# Side-chain choices for a minibinder against a GreA/GreB C-terminal domain protein

How can a small helical protein match a surface that mixes oily side chains, charges and exposed backbone? The target, a transcription elongation factor GreA/GreB C-terminal domain-containing protein from Rhodobacterales, presents all three across its helices, strands and loops. Covering nonpolar groups releases water, while covering polar ones costs hydrogen bonds that a partner may need to replace.

The target sequence is: MTIVNLAQPPTGGDFRSIFARTAAETGFLLTANDRSGVERMLRHRGTKHAPNPALLNGLLRHKLRISQPAPEPVPPTLVVAGCHVTYMISGEGARSGTLVMSSVPVPGRLLVATLLGATLLGMRKMQKVPLLRDTGEIDTLVVLDVAPPPEFDAA

The starting binder, 92 residues with four helices, is: SKVRELRRELQELFREIRSLKARASRLNSDDPRGRSIRRAIDRLERILERQYRKLVDGDISDDAIDEAFDPDELDAIVYYAEFLEHTLDRAD

A model of the two together, with the target as the first chain:
């Protein structure tokens, strides 16, 4: 008979020790370029037209705080600005779009300056993370596929 | 037991979220930024309430806990509580 070794958490929220399942990886990785892009966006108030600017600013700052530097070379499974990402939100079918740091909407583009885009940035393929919606609902977001940024220079 | 531990963790998280709610209530009610933060905390509290009710009202046994609850869903509540706390810290 094996006794489960239970860690005593200092505050509420250590749920992983209660469950038998291996916890999903929830960490984020940011490239230096993407970190700089988010910092620039915050500095220049690129989020001011969002439905919930306070939430979006908080999410972007939180991601900067908790993210680790992406390894070099950048893994092909890492969501970076410019990549084409295929993702799924719980209860919905798969969707896709190109993730961009710009605040200018273009069809087929996912803006980092949205709750969805801010959450996608720095995720990895098959990573499952919580997604806060503008309605206040929290859904599950998973990245199904990542395609690298297209080259804008033909060599 | 797993049920007893989960109940304890949820109760602690309730205390944390209620503390955030009290802090958010001090924000200017006319400030749209304050309303957005308060709305998010209220929704997080409701999500946590549903999880707690499922545990208490559902008579969940230790054997059923892994199927009844998703640790990623519960971690989501912690994740957003942490970011909302940070957001309030910057708002003073």
């Amino acid at each position: 008979m094996t006794i489960v070794n239970l860690a005593q958490p200092p505050t509420g929220g250590d749920f992983r020790s209660i469950f038998a399942r291996t916890a999903a990886e929830t960490g984020f990785l940011l490239t230096a370029n993407d970190r700089s892009g988010v910092e620039r966006m915050l500095r220049h108030r690129g989020t001011k037209h969002a439905p919930n600017p306070a939430l979006l600013n908080g999410l972007l700052r939180h991601k900067l705080r908790i993210s680790q530097p992406a390894p070099e070379p950048v893994p092909p499974t890492l969501v970076v600005a410019g990549c084409h990402v295929t993702y799924m939100i719980s209860g919905e079918g798969a969707r896709s779009g190109t993730l961009v740091m710009s605040s200018v909407p273009v069809p087929g583009r996912l803006l980092v300056a949205t709750l969805l885009g801010a959450t996608l940035l720095g995720m990895r393929k098959m990573q499952k993370v919580p997604l806060l919606r503008d309605t206040g609902e929290i859904d599950t977001l998973v990245v199904l596929d990542v395609a690298p940024p297209p080259e804008f220079d033909a060599a | 037991s797993k049920v007893r531990e989960l109940r304890r963790e949820l109760q602690e998280l309730f205390r944390e979220i209620r503390s955030l709610k009290a802090r958010a209530s001090r924000l200017n009610s006319d400030d749209p930024r304050g309303r957005s933060i308060r709305r998010a905390i209220d929704r997080l509290e409701r999500i946590l309430e549903r999880q707690y009710r499922k545990l208490v009202d559902g008579d969940i046994s230790d054997d059923a806990i892994d199927e009844a609850f998703d640790p990623d869903e519960l971690d989501a509540i912690v994740y957003y509580a942490e970011f909302l706390e940070h957001t309030l810290d910057r708002a003073d």

All structures and changes in binding here are computed, and none has been checked by experiment. Each candidate is made from, and compared with, the best design so far, called the baseline.

1. What does L10M/I47T do to the starting design? Predicted binding is weaker, and the baseline stays. Binder L10 in helix 1 originally rests on target F15, and I47 in helix 2 on target I138. The candidate cannot be placed reliably, so its contacts are unknown. A more flexible methionine or a smaller, polar threonine may suit these nonpolar partners less well, but their effects cannot be separated.

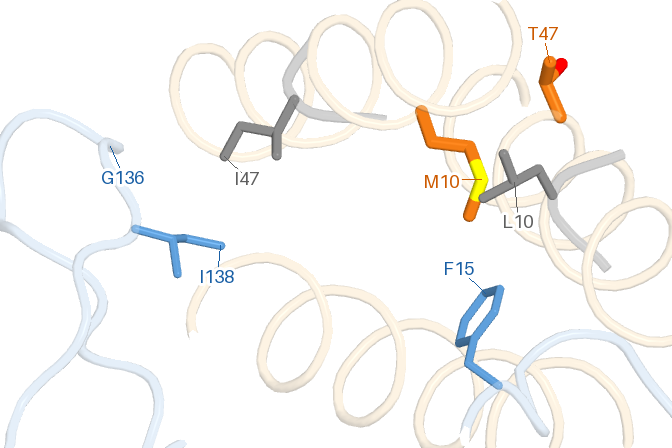
L10M/I47T is overlaid on the baseline pose near target F15 and I138, with old side chains gray, new ones orange and target residues blue. The close-ups each come from a single predicted structure, whose polar contacts are dashed; the text counts only contacts that most of the models share.

2. How does R33Q/F83V fare? It scores far above the starting design and becomes the baseline. In binder helix 4, F83 lies against target L55, G58, L59, H62 and L132, whereas valine keeps only L59 and H62. In helix 2, position 33 moves from target A54 to N52 and P53. Binder E82 gains a hydrogen bond to target H62, and binder H86 and T87 reach target H62 and A54, respectively, although binder D75 loses its salt bridge to target R16. The smaller valine may let helix 4 settle better, but either mutation could supply the gain.

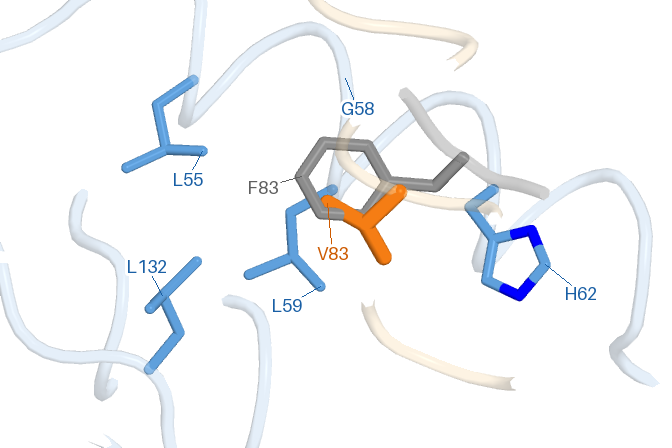
F83V is shown with target L55, G58, L59, H62 and L132.

3. What follows from D72F, near the start of helix 4? The candidate is predicted to bind more tightly, and the mutation is carried forward. The aspartate only grazes target K128, while phenylalanine lies across target A24 and the strand residues K128, V129, P130 and T140. Binder D66 gains a hydrogen bond from its backbone to target R21, and binder E82 loses its bond to target H62. The ring probably helps by covering nonpolar surface, which even lysine and threonine offer through their carbon atoms.

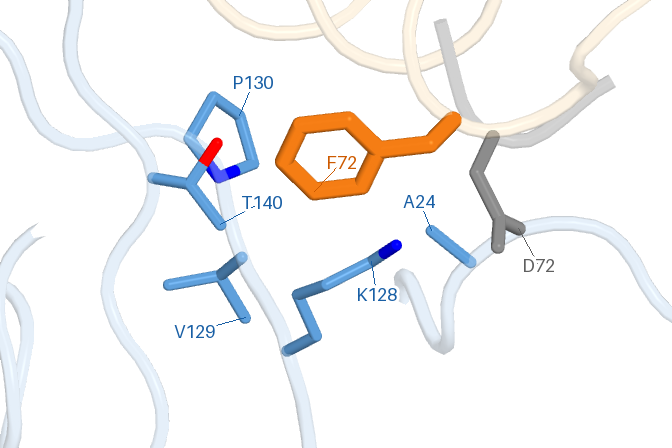
D72F is shown with target A24, K128, V129, P130 and T140.

4. Where does L84N/R90P stand? It is far inferior by the score and is dropped. In the baseline, binder L84 in helix 4 brushes target L55, and R90 in the following loop lies against target R61 despite their like charges. No dependable model of the new complex emerges. Asparagine may disturb the binder's own nonpolar packing, or proline may distort the end of the helix, but there are no contacts to test either idea.

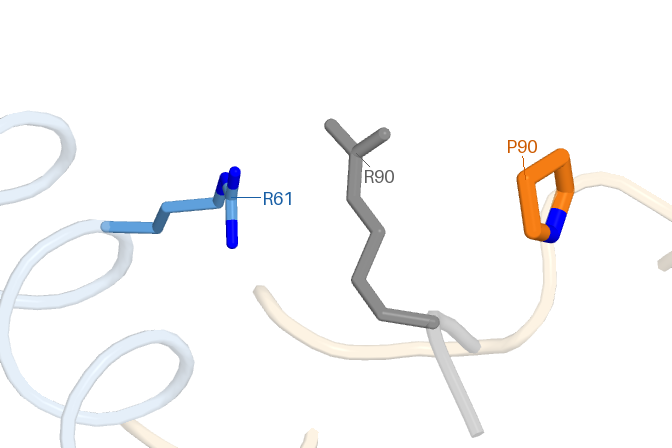
R90P is overlaid on the baseline pose beside target R61.

5. What happens with P71F/H86L, at opposite ends of helix 4? Predicted binding is stronger, and both mutations join the baseline. Binder P71 touches only target F19, while phenylalanine also reaches F15, R16, R21 and T26. Position 86 keeps target H62 and exchanges G58 for R61. Binder K2 and D66 lose contact with target I18 and A20, respectively. An aromatic ring nestled beside the target's phenylalanines is a plausible source of the gain, though the leucine may contribute too.

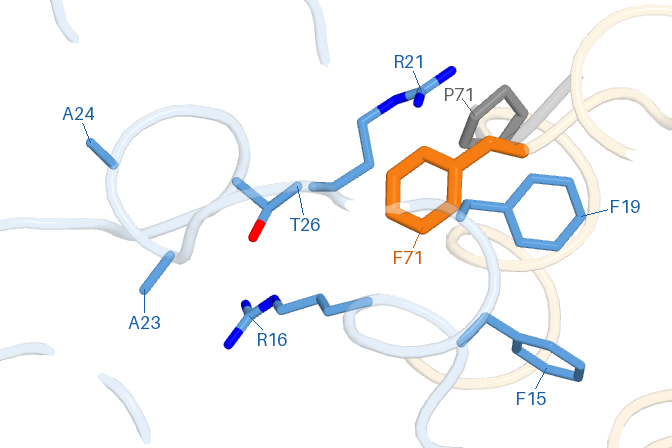
P71F is shown with target F15, R16, F19, R21 and T26.

6. Does Y79H alter predicted binding? It stays about the same, so tyrosine remains. Binder Y79 in helix 4 spans target F28, L59, H62 and I66, and histidine retains F28 and H62. Meanwhile, binder Y80 picks up target L131. A smaller ring appears adequate here, perhaps helped by its neighbor's added contact.

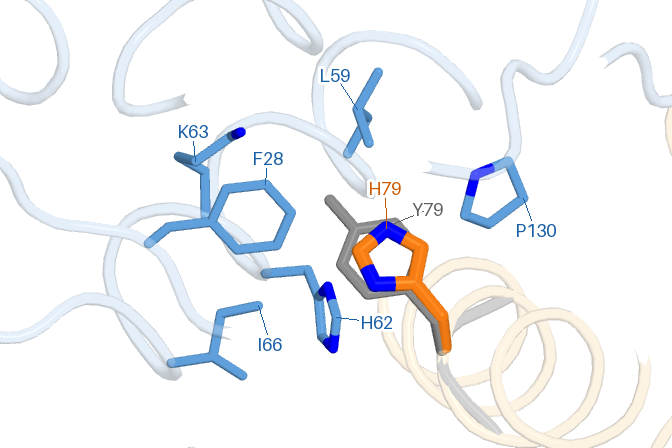
Y79H is shown with target F28, L59, H62 and I66.

7. What is the effect of E5P/V83A? The pair is computed to be unfavorable and is set aside. Position 5 in helix 1 still meets target I18, and position 83 still meets target L59 and H62. Binder Y79 and L86 gain contacts, while binder A40 leaves target G136, so the contacts alone do not explain the decline. Proline may disrupt helix 1, since it lacks a backbone amide hydrogen, or alanine may fill its space less fully than valine.

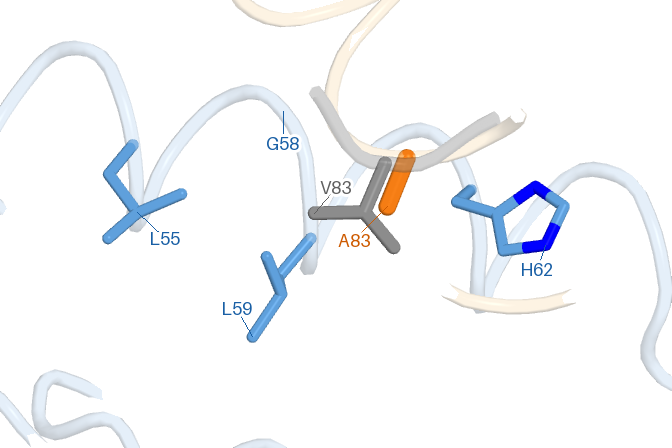
V83A is shown with target L55, G58, L59 and H62.

8. How does K2A/E9F, in helix 1, compare? It scores level with the baseline and is not kept. Binder K2 only skims target I18, whereas alanine meets target D14. At position 9, phenylalanine gives up glutamate's hydrogen bond to the target G13 backbone, keeps F15 and adds F19. The binder shifts, taking its L10 and L13 off target F15 and its E5 off target I18. The new packing may simply offset what is lost.

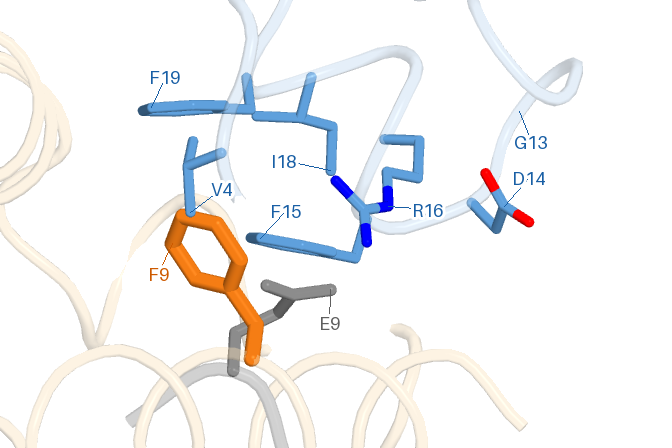
E9F is shown with target G13, D14, F15, I18 and F19.

9. What comes of L6A/S36T? Predicted binding is essentially unchanged, and the baseline holds. Shortening binder L6 in helix 1 nearly removes its contact with target F15. In helix 2, threonine preserves serine's hydrogen bond to the target D134 backbone and adds one to target N52. Binder Q33 trades its bond with target N52 for one to the A54 backbone. The two mutations may cancel, or each may matter little.

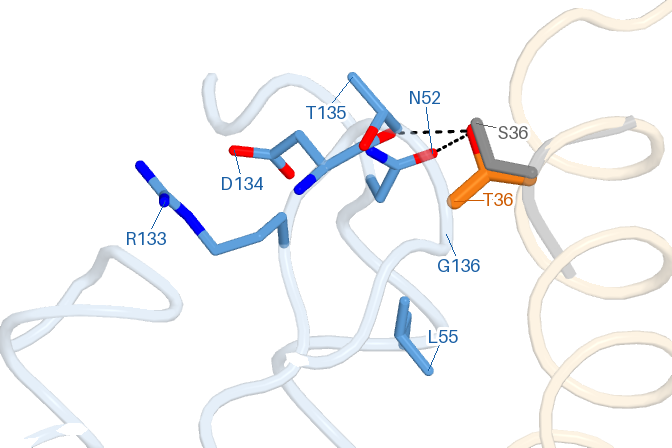
S36T is shown with target N52, D134 and neighboring residues.

10. How does the binder respond to D75T/V83Q in helix 4? It is predicted to bind much more weakly, and neither mutation is retained. Binder D75 scarcely reaches target T26, while threonine contacts T22 and T26. Glutamine at 83 still meets target L59 and H62, but the pose moves, and binder L10 and L13 give way to K2 and E5 on target F15. A longer, polar side chain beside target L59 is a reasonable suspect. However, threonine is also a mediocre helix former, and neither change is tested alone.

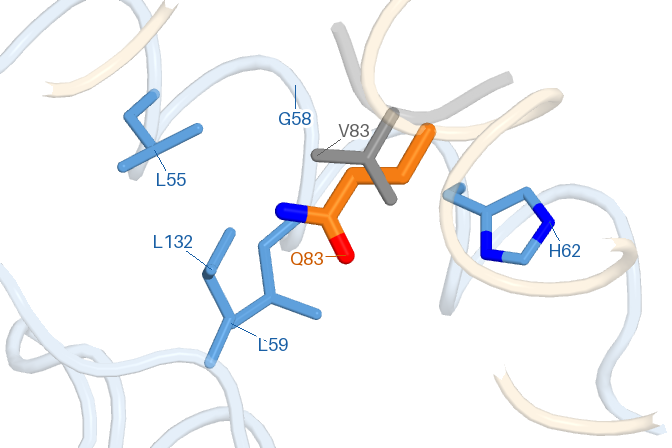
V83Q is shown with target L55, G58, L59, H62 and L132.

11. What does R39A do in helix 2? It is computed to be neutral, and arginine stays. Binder R39 forms a hydrogen bond to the target T135 backbone, whereas alanine hardly reaches T135 or G136. Binder A40 also loses target G136. The bond seems dispensable, perhaps because water can satisfy the same backbone group.

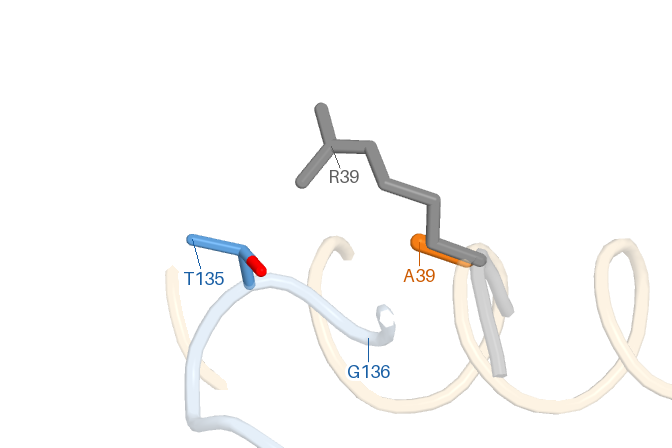
R39A is shown with target T135 and G136.

12. Where does A40M/R90Y land? It scores about even with the baseline and is not adopted. Methionine in helix 2 keeps alanine's contact with target G136 and extends to L55 and L132. Tyrosine removes the like-charge pairing with target R61 and lies on target A54 and N57. Binder E82 and T87 gain hydrogen bonds, but binder S36 loses its bond to target D134, and binder R43 and L44 leave target I138. Gains in one place may be paid for along helix 2.

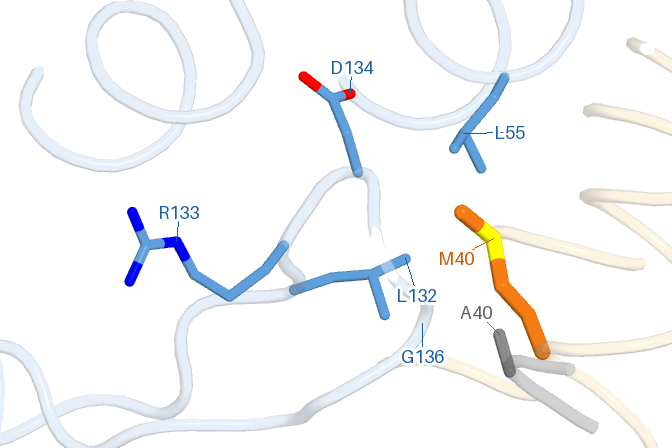
A40M is shown with target L55, L132 and G136.

13. What results from R43Q/D66T? Predicted affinity hardly moves, leaving the baseline in place. Binder R43 in helix 2 and D66 in helix 3 form salt bridges with target E137 and R21, respectively. Both bridges disappear, with glutamine merely touching target E137 and threonine turning to target F19. These charge pairs may add little net stability, since forming them means displacing water from both partners.

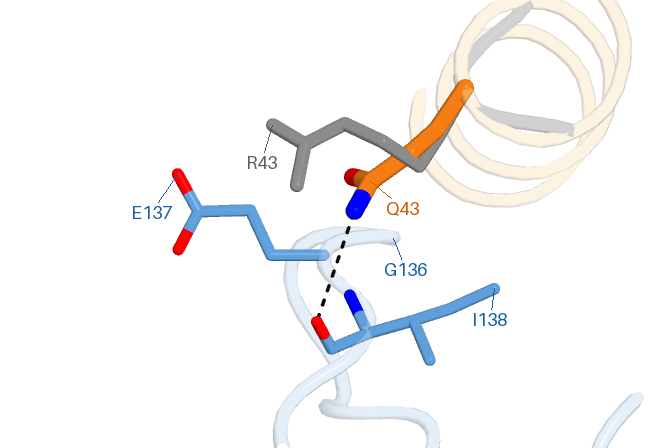
R43Q is shown with target G136, E137 and I138.

14. How does V78D in helix 4 affect the design? The score is much the same, so valine is retained. Binder V78 sits against target G13 and F15. Aspartate touches G12 and F15 and forms a hydrogen bond to the G13 backbone, while binder R39 gains a salt bridge to target E137. The backbone of this glycine loop may compensate for bringing a charge into the interface.

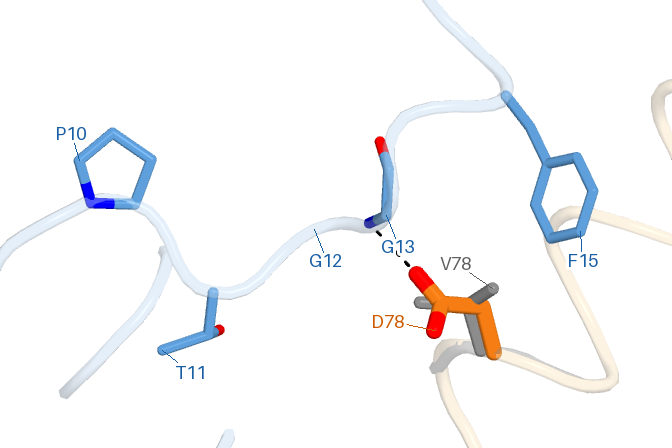
V78D is shown with target G12, G13 and F15.

15. What does Q33L change? The candidate scores below the baseline, which keeps glutamine. Binder Q33 lies against target N52 and bonds to it through its own backbone. Leucine moves to target A54, where the original arginine also sat, and binder S36 bonds to target N52 instead. Glutamine appears better suited to this polar spot. Its backbone bond is unlikely to be the whole reason, since candidate 9 loses it without a net penalty.

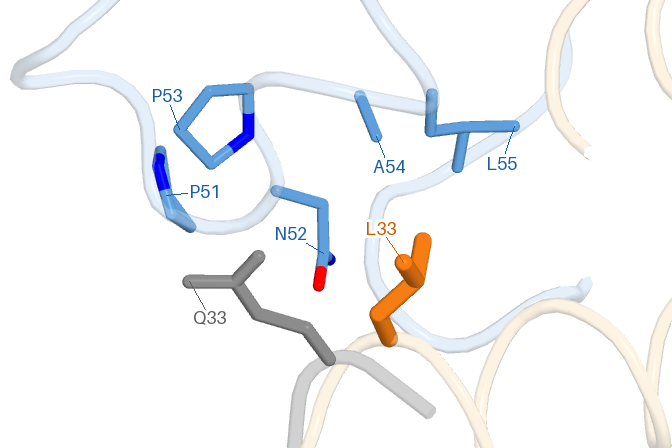
Q33L is shown with target N52, P53 and A54.

16. How does D75Y compare? It is predicted to bind about as tightly as the baseline and is not carried forward. Where aspartate only grazes target T26, tyrosine forms a hydrogen bond to it and also covers T22, A23 and P130. Binder F71 and Y80 gain contacts, but binder E5 leaves target I18, and binder L10 and L13 leave target F15. Added packing on helix 4 seems to be offset on helix 1.

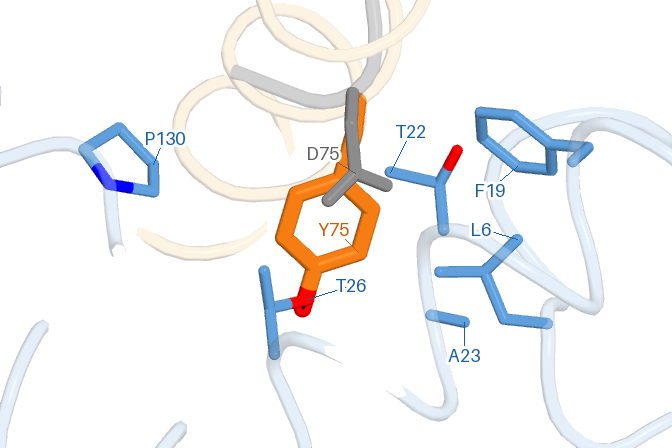
D75Y is shown with target T22, A23, T26 and P130.

The best design overall carries R33Q/P71F/D72F/F83V/H86L and scores far above the start, with a confidently modelled interface. Its sequence is: SKVRELRRELQELFREIRSLKARASRLNSDDPQGRSIRRAIDRLERILERQYRKLVDGDISDDAIDEAFDFFELDAIVYYAEVLELTLDRAD

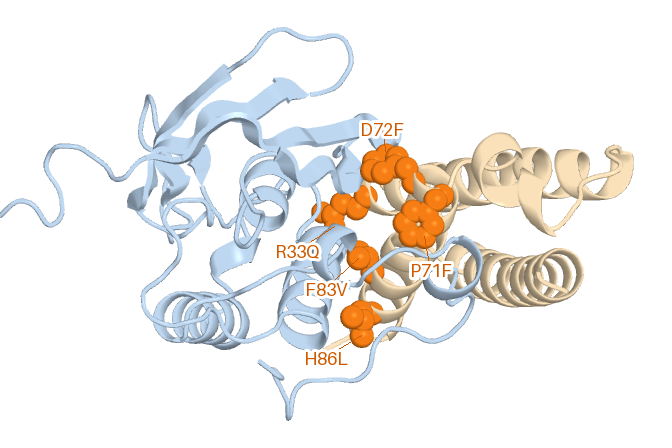
The final complex shows the target in pale blue and the binder in pale orange, with side chains that differ from the start as orange spheres.

The predictions favor an interface carried by binder helix 4. Phenylalanine at 72, covering the target strand around P130, is the clearest individual gain. Phenylalanine at 71, beside target F15 and F19, is favored together with leucine at 86. At 83, facing target L59 and H62, designs with compact, nonpolar valine do better than those with phenylalanine, alanine or glutamine, though each comparison includes a second mutation. Binder position 79 accepts tyrosine or histidine, and Y80 supplies hydrogen bonds to the target backbone at P130 and L132.

Around this core, the favored design keeps the leucines of helix 1 on target F15 and glutamine at 33 beside target N52. The polar contacts of binder positions 39, 43 and 66 appear replaceable, and extra bulk at 9, 40 or 75 brings no net predicted gain in candidates that lose other contacts. The predictions argue against leucine at 33 and, on the less certain evidence of paired mutations, against proline at 5 or 90, methionine at 10, and polar replacements at 47, 83 or 84.